The binder covered a patch of a Planctomycetota peptidyl-prolyl cis-trans isomerase in which hydrophobic strand residues lie beside an arginine, histidines and several loops. Every structure and binding verdict here came from computation, not from experiment.

Target: MSYPHVQIETSHGPVTVELWDDVAPKHVENFLDLASSGFYDGLSFHRIIPGFVIQGGCPDGNGMGDGPRRLKAEFNDREHHPGVLSMARSADPDSASSQFFVCLTREHCRHLDNQYTGFGKVTEGMDVVEKIAATEVDPQSGQPLGEAPKMISAKVVETDE

Starting binder: SEEERRRALEALARRALRRIRRALRRGEDVEGLVEEAEEALRELGRGSKPWDIVETFIAKVLILRDEVERERR

Folding the sequences together gives this model.
């Protein structure tokens, strides 16, 4: 059985992700629903920490917004390697909703293992992720100084099997 | 407000990172400074929206360690 795939068209090009519905079924179900319903359309990568992550999926573009559901943690054995998608959350491990991040390095994301729900990874377009990660930001907040990179659309796609 | 708390968390993290950078460049052990800052960040951030400020702080400490180690090679 193959993983679901989503193609995210960004302001910087396309990114394709596979979603690990075996280890994080509720997170994957939520992400697929948000993508197919257009929830992510026009939302930005509002927080970028060079060498660590790019983070997006906030409906308000400022880190304060939530999606329509709260998710219980689905911590698993998948390590946070470059390209891994994982869910943002508050201090409460059961507080994830719509915000997610993409890991940029292994060495600076190791501490996330088993404390954040990794739910997928980039299969195509890691160069696009790196372009987004190169956005000029306020070094303290990680907020883009100019126009934030955006998710134009996200669509469930079929893969070659 | 959540904005005021976010700014306070960022300021605390920035101050802690400056202290840690200075200690690392002097070859001092920073584990106590890191632990103190983590505890303070978790306490101040209790109940806040998910900015992952503690985890970002940890990542920035790791980046600083790599930078200082590279300078010594």
């Amino acid at each position: 059985m193959s993983y679901p795939h989503v193609q995210i068209e960004t302001s910087h090009g396309p990114v394709t992700v596979e979603l690990w519905d075996d280890v994080a079924p509720k997170h994957v179900e939520n992400f697929l629903d948000l993508a197919s319903s257009g929830f992510y359309d026009g939302l930005s990568f509002h927080r970028i920490i060079p060498g660590f992550v790019i983070q997006g999926g906030c409906p308000d573009g400022n880190g304060m917004g939530d999606g329509p559901r709260r998710l219980k943690a689905e911590f698993n054995d998948r390590e946070h390697h470059p390209g891994v998608l994982s869910m943002a959350r508050s201090a409460d491990p059961d507080s994830a909703s719509s915000q997610f991040f993409v890991c940029l390095t292994r060495e600076h994301c190791r501490h996330l293992d088993n404390q954040y729900t990794g739910f997928g990874k980039v299969t195509e377009g890691m160069d696009v992720v790196e372009k987004i990660a190169a956005t000029e930001v306020d070094p303290q907040s990680g907020q883009p100084l100019g126009e934030a990179p955006k998710m134009i659309s996200a669509k469930v796609v079929e893969t070659d099997e | 407000s959540e904005e005021e708390r976010r700014r306070a968390l960022e300021a605390l993290a920035r101050r802690a990172l400056r202290r840690i950078r200075r200690a690392l460049r002097r070859g001092e052990d920073v584990e106590g400074l890191v632990e103190e800052a983590e505890e303070a960040l978790r306490e101040l951030g209790r109940g806040s929206k998910p900015w992952d400020i503690v985890e970002t702080f940890i990542a920035k400490v790791l980046i600083l360690r790599d930078e200082v180690e590279r300078e010594r090679r």

The 73-residue minibinder presented mainly its third helix. Each mutant was made from, and compared with, the incumbent, the best design up to that point. Substituted positions always belong to the binder.

## Mutant 1: position 60

K to S at position 60 replaced a helix 3 lysine that hydrogen-bonded to the backbone of target P139. The mutant ranked lower. Serine made no lasting contact, probably being too short to reach that loop, and contacts elsewhere shifted.

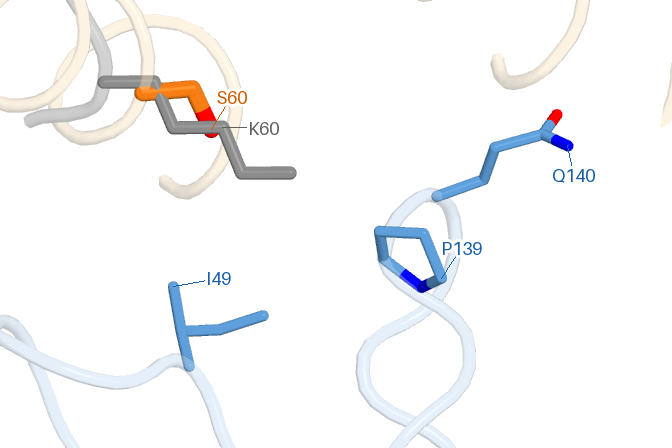
K to S at position 60 near target P139 and Q140, with the old side chain gray, the new one orange and target residues blue. Here and below, any dashes link polar atoms that lie close in one sampled model; some don't hold up in repeat predictions, and the text doesn't count them.

## Mutant 2: positions 2, 49, 56 and 58

E to T at position 2 accompanied K to Y at 49, T to Y at 56 and I to Y at 58. The old residues touched target M64 (from 2 and 49), D66 (a salt bridge from 49), R47, I49 and F52 (from 56), and H111 (from 58). Predicted binding was sharply reduced. No reliable complex emerged; the tyrosines may have crowded the interface, but none could be blamed individually.

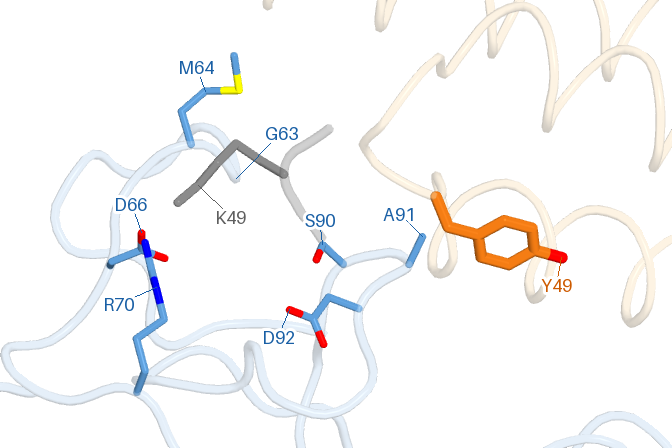
K to Y at position 49, overlaid on the earlier pose, with target M64, D66 and R70.

## Mutant 3: position 59

A to W at position 59 enlarged a helix 3 residue that rested against target F52. This mutant ranked far lower. Its placement was uncertain, suggesting that the indole ring did not fit where a methyl group had.

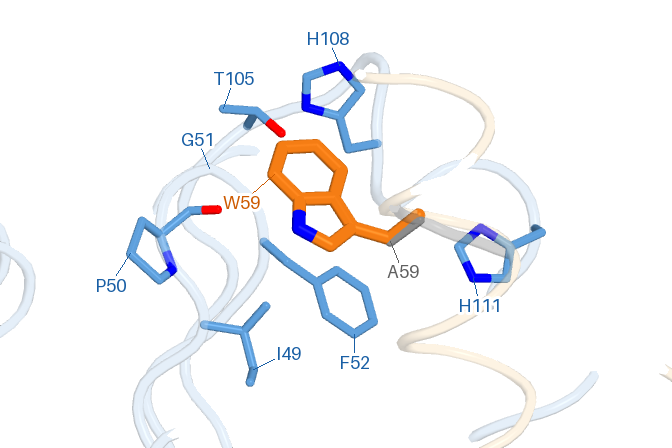
A to W at position 59, overlaid on the earlier pose, with target F52, H108 and H111.

## Mutant 4: position 59

A to L at position 59 put a branched aliphatic side chain in place of the same alanine beside target F52. Predicted binding was greatly reduced, with no credible pose. Even leucine seemed too large for a spot where the helix approaches the target closely.

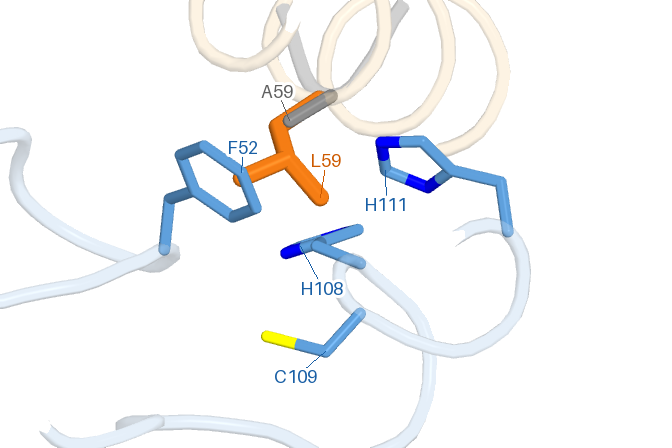
A to L at position 59, overlaid on the earlier pose, with target F52, H108 and H111.

## Mutant 5: positions 3, 50, 56 and 58

The substitutions were E to N at position 3, P to R at 50, T to D at 56 and I to G at 58. The first two sites lacked persistent contacts, whereas binder T56 touched target R47, I49 and F52, and binder I58 touched H111. The combination ranked far lower and could not be placed confidently. Charge beside hydrophobic residues and a helix-loosening glycine were both plausible causes.

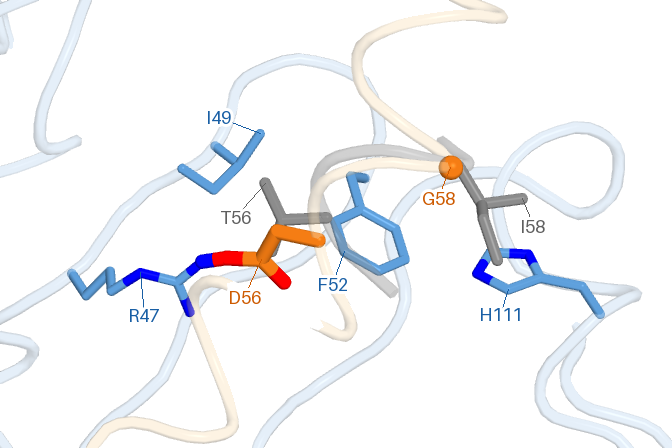
T to D at position 56 and I to G at 58, with target R47, I49, F52 and H111.

## Mutant 6: position 52

D to I at position 52 replaced a helix 3 aspartate that only grazed target R47, Q55, A88, R89 and Y116. Predicted binding improved, and the mutant became the incumbent. Isoleucine packed against target F101 and Y116, while binder E55 gained a hydrogen bond to Y116. A nonpolar side chain probably suited this aromatic recess better than a carboxylate, which is costly to strip of water.

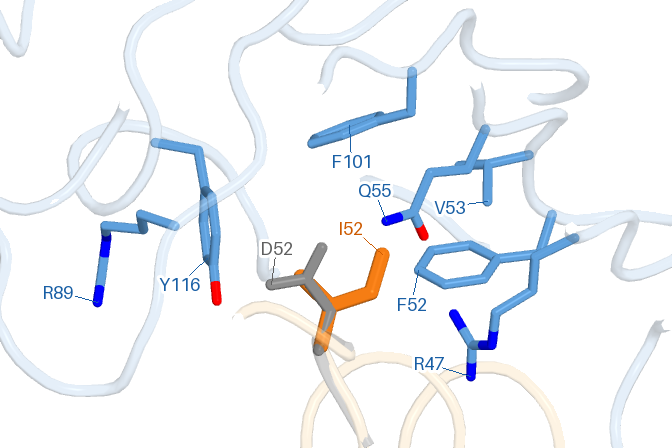
D to I at position 52, with target R47, F101 and Y116.

## Mutant 7: position 11

A to V at position 11 altered a helix 1 residue with no regular target contact. Predicted binding was essentially unchanged, so the incumbent stayed. Valine also remained off the interface, and the loss of a backbone hydrogen bond between binder W51 and target R47 had no evident cost.

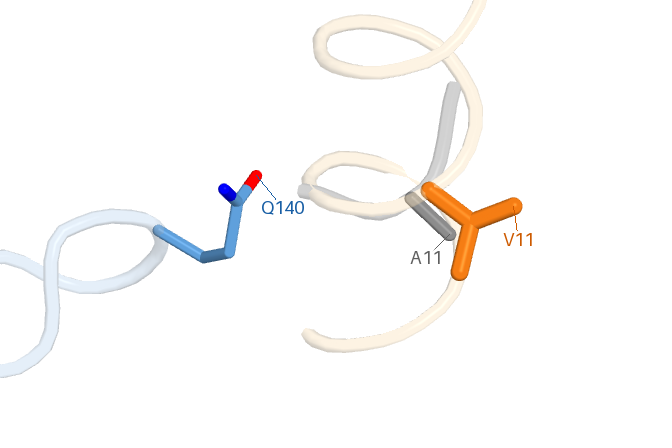
A to V at position 11, with target Q140.

## Mutant 8: positions 10, 48, 49 and 59

E to D at position 10 came with S to G at 48, K to G at 49 and A to T at 59. Binder E10 had touched target Q140 and S141, S48 had brushed S90, K49 had engaged M64 and D66, and A59 had met F52. The mutant ranked lower. Threonine fitted against target F52 and hydrogen-bonded to H111 and the H108 backbone. However, position 49 lost its packing and salt bridge, and position 10 lost target S141, which together may have outweighed those gains.

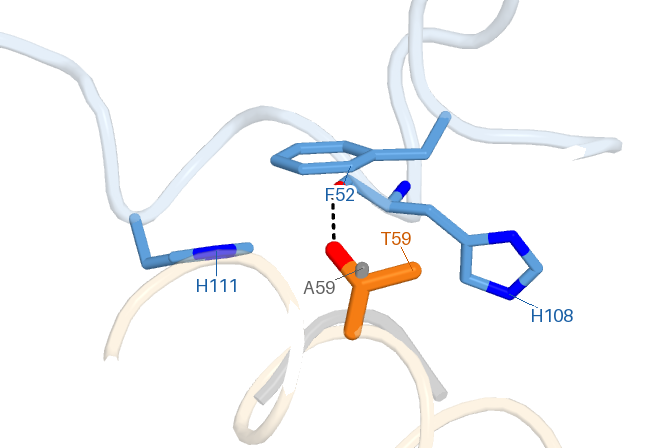
A to T at position 59, with target F52, H108 and H111.

## Mutant 9: positions 6, 50, 51 and 58

This mutant combined R to E at position 6, P to D at 50, W to L at 51 and I to V at 58. In the incumbent, binder R6 hydrogen-bonded to the target N62 backbone, P50 touched Q55, A88 and R89, W51 touched R47 and M64, and I58 touched H111. It ranked higher, and all four substitutions were carried forward.

Binder E6 now lay against target M64, D50 hydrogen-bonded to Q55, and V58 kept the H111 contact. Binder L51 packed against target R89 and S90 and formed a main-chain hydrogen bond with R89. The start of helix 3 may have seated better on this loop, although no substitution was isolated.

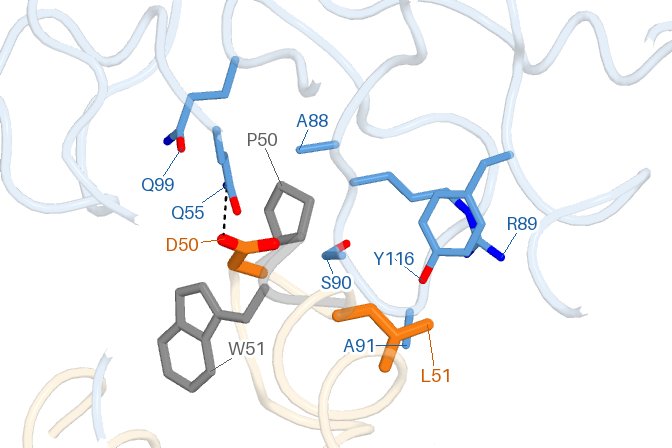
W to L at position 51 and P to D at 50, the old binder overlaid on the new pose, with target Q55, R89 and S90.

## Mutant 10: position 56

T to D at position 56, now alone, replaced the threonine that hydrogen-bonded to target R47 and packed against I49 and F52. Predicted binding was strongly reduced. Aspartate retained only the I49 contact and formed no salt bridge with R47, and binder K60 lost its bond to target P139. The site apparently needed threonine's compact pairing of hydroxyl and methyl groups.

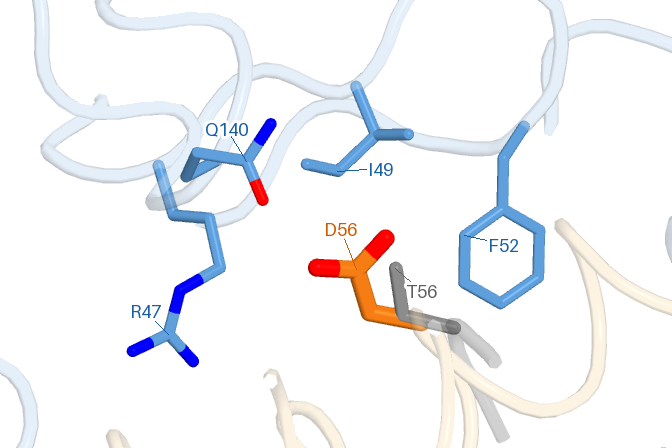
T to D at position 56, with target R47, I49 and F52.

## Mutant 11: position 63

I to T at position 63 changed a helix 3 residue lying against target G51 and H108. The result ranked far lower. Threonine hydrogen-bonded to target H108 but left G51, while binder K60 and D66 lost their hydrogen bonds to P139 and H108. Despite some new contacts elsewhere, nonpolar bulk seemed important for holding this end of the helix.

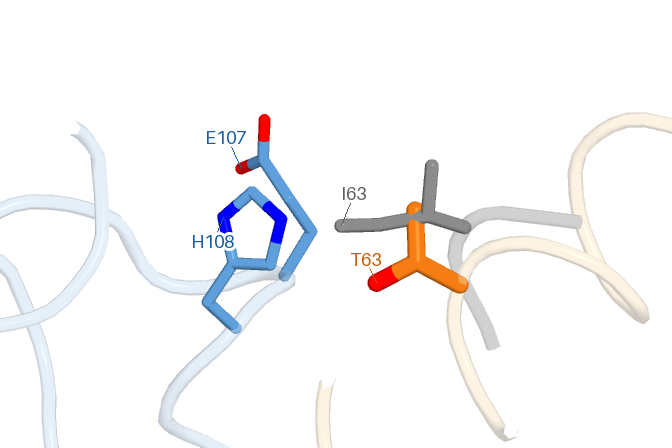
I to T at position 63, the old binder overlaid on the new pose, with target E107 and H108.

## Mutant 12: position 62

L to N at position 62 replaced the neighbouring leucine, which also packed against target H108. A large reduction in predicted binding followed. Asparagine scarcely reached the histidine, suggesting that hydrophobic cover of this ring mattered.

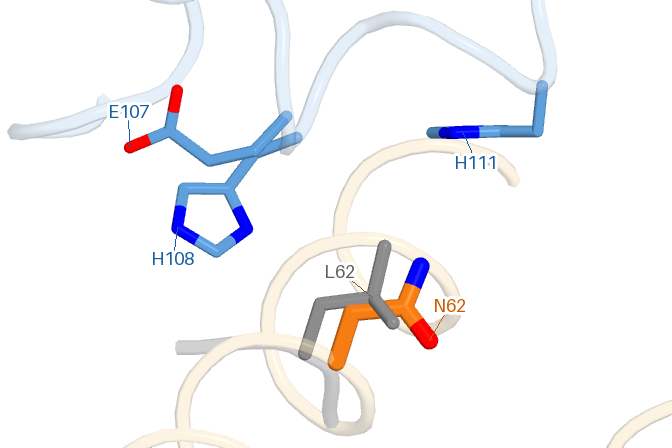
L to N at position 62, with target E107, H108 and H111.

## Mutant 13: position 10

E to D at position 10, this time alone, shortened a helix 1 side chain that touched target S141. It ranked lower. Aspartate merely skimmed target Q140, although binder K60 gained a hydrogen bond to that residue's backbone. Shorter reach or aspartate's weaker helix preference may have contributed.

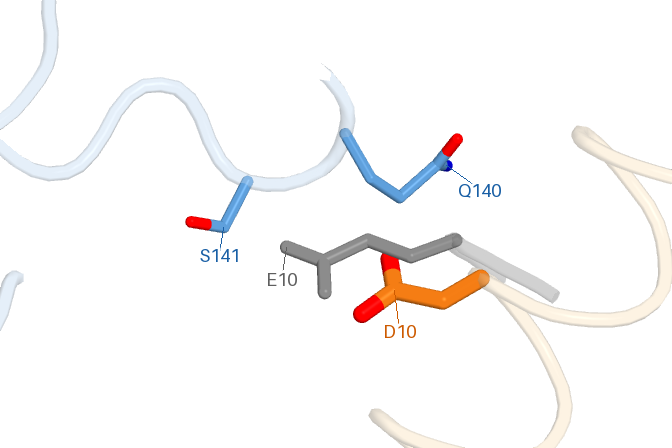
E to D at position 10, with target Q140 and S141.

## Mutant 14: position 48

S to V at position 48 changed a loop residue in marginal contact with target S90 and A91. Predicted binding improved, making this the new incumbent. Valine itself only brushed S90. Binder E3 replaced E2 against target M64, while binder E10 lost S141 and I52 lost F52. These contacts did not explain the gain.

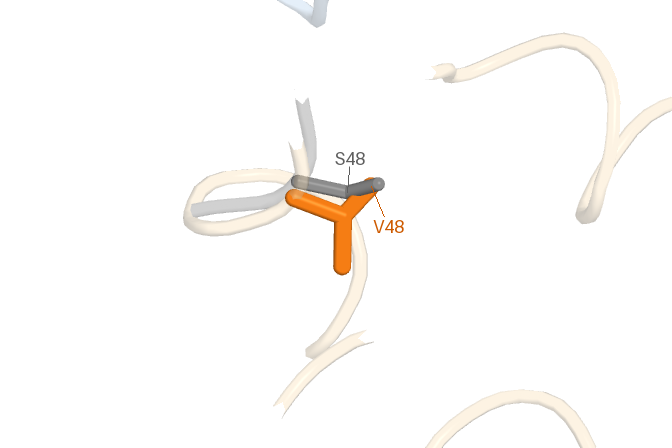
S to V at position 48, with no target residue near enough to draw.

## Mutant 15: position 53

I to K at position 53 replaced a helix 3 residue that hardly touched target R47. The ranking was about the same, and the incumbent was kept. Lysine packed against R47, binder I52 regained target F52, and binder E6 left M64. Any benefit from packing may have been offset by bringing like charges together.

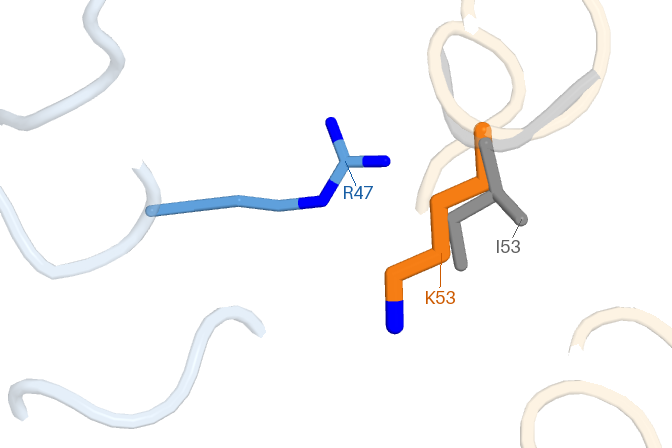
I to K at position 53, with target R47.

## Mutant 16: positions 48, 50, 55 and 60

V to Y at position 48 joined D to M at 50, E to N at 55 and K to S at 60. Binder V48 had skirted target S90, D50 had bonded to Q55, and K60 to P139. Binder E55 had packed against target F52 and L112 and hydrogen-bonded to H111 and Y116. The mutant ranked far lower, with no dependable pose. Disturbing several polar anchors at once was a likely cause, though only the substitution at 60 had been shown unfavorable alone.

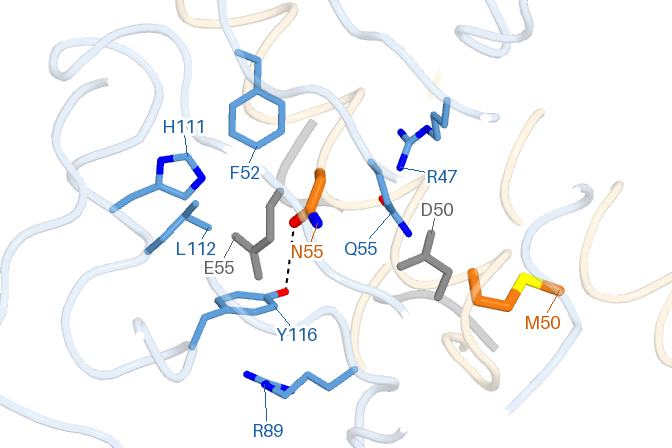
E to N at position 55 and D to M at 50, with target Q55, H111, L112 and Y116.

## What the predictions favor

The best design was mutant 14, which ranked far higher than the start and had a confidently modelled interface. It carried E6, V48, D50, L51, I52 and V58.

Final binder: SEEERERALEALARRALRRIRRALRRGEDVEGLVEEAEEALRELGRGVKDLIIVETFVAKVLILRDEVERERR

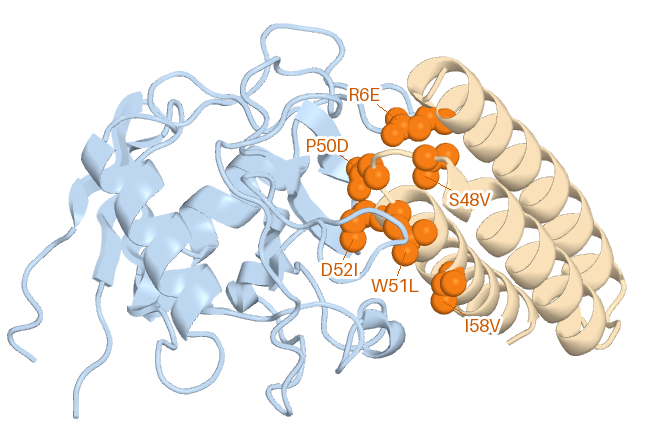
The final complex, with the target pale blue, the binder pale orange and substituted side chains as orange spheres.

Helix 3 carried the predicted interface. The predictions favored a hydrophobic residue at binder position 52 against target F101 and Y116, threonine at 56 between target R47, I49 and F52, and a small residue at 59 over target F52. They also favored aliphatic side chains at 62 and 63 around target H108, and lysine at 60 reaching the target P139 backbone.

Binder K49, D50, L51 and E55 engaged target D66, Q55, R89 and Y116, respectively, but were varied only in combinations. Valine at 48 and glutamate at 10 were preferred for less certain reasons, while positions 11 and 53 tolerated the substitutions tried. The predictions argued against bulk at 59, aspartate at 52 or 56, small polar residues at 62 or 63, and shortening the lysine at 60.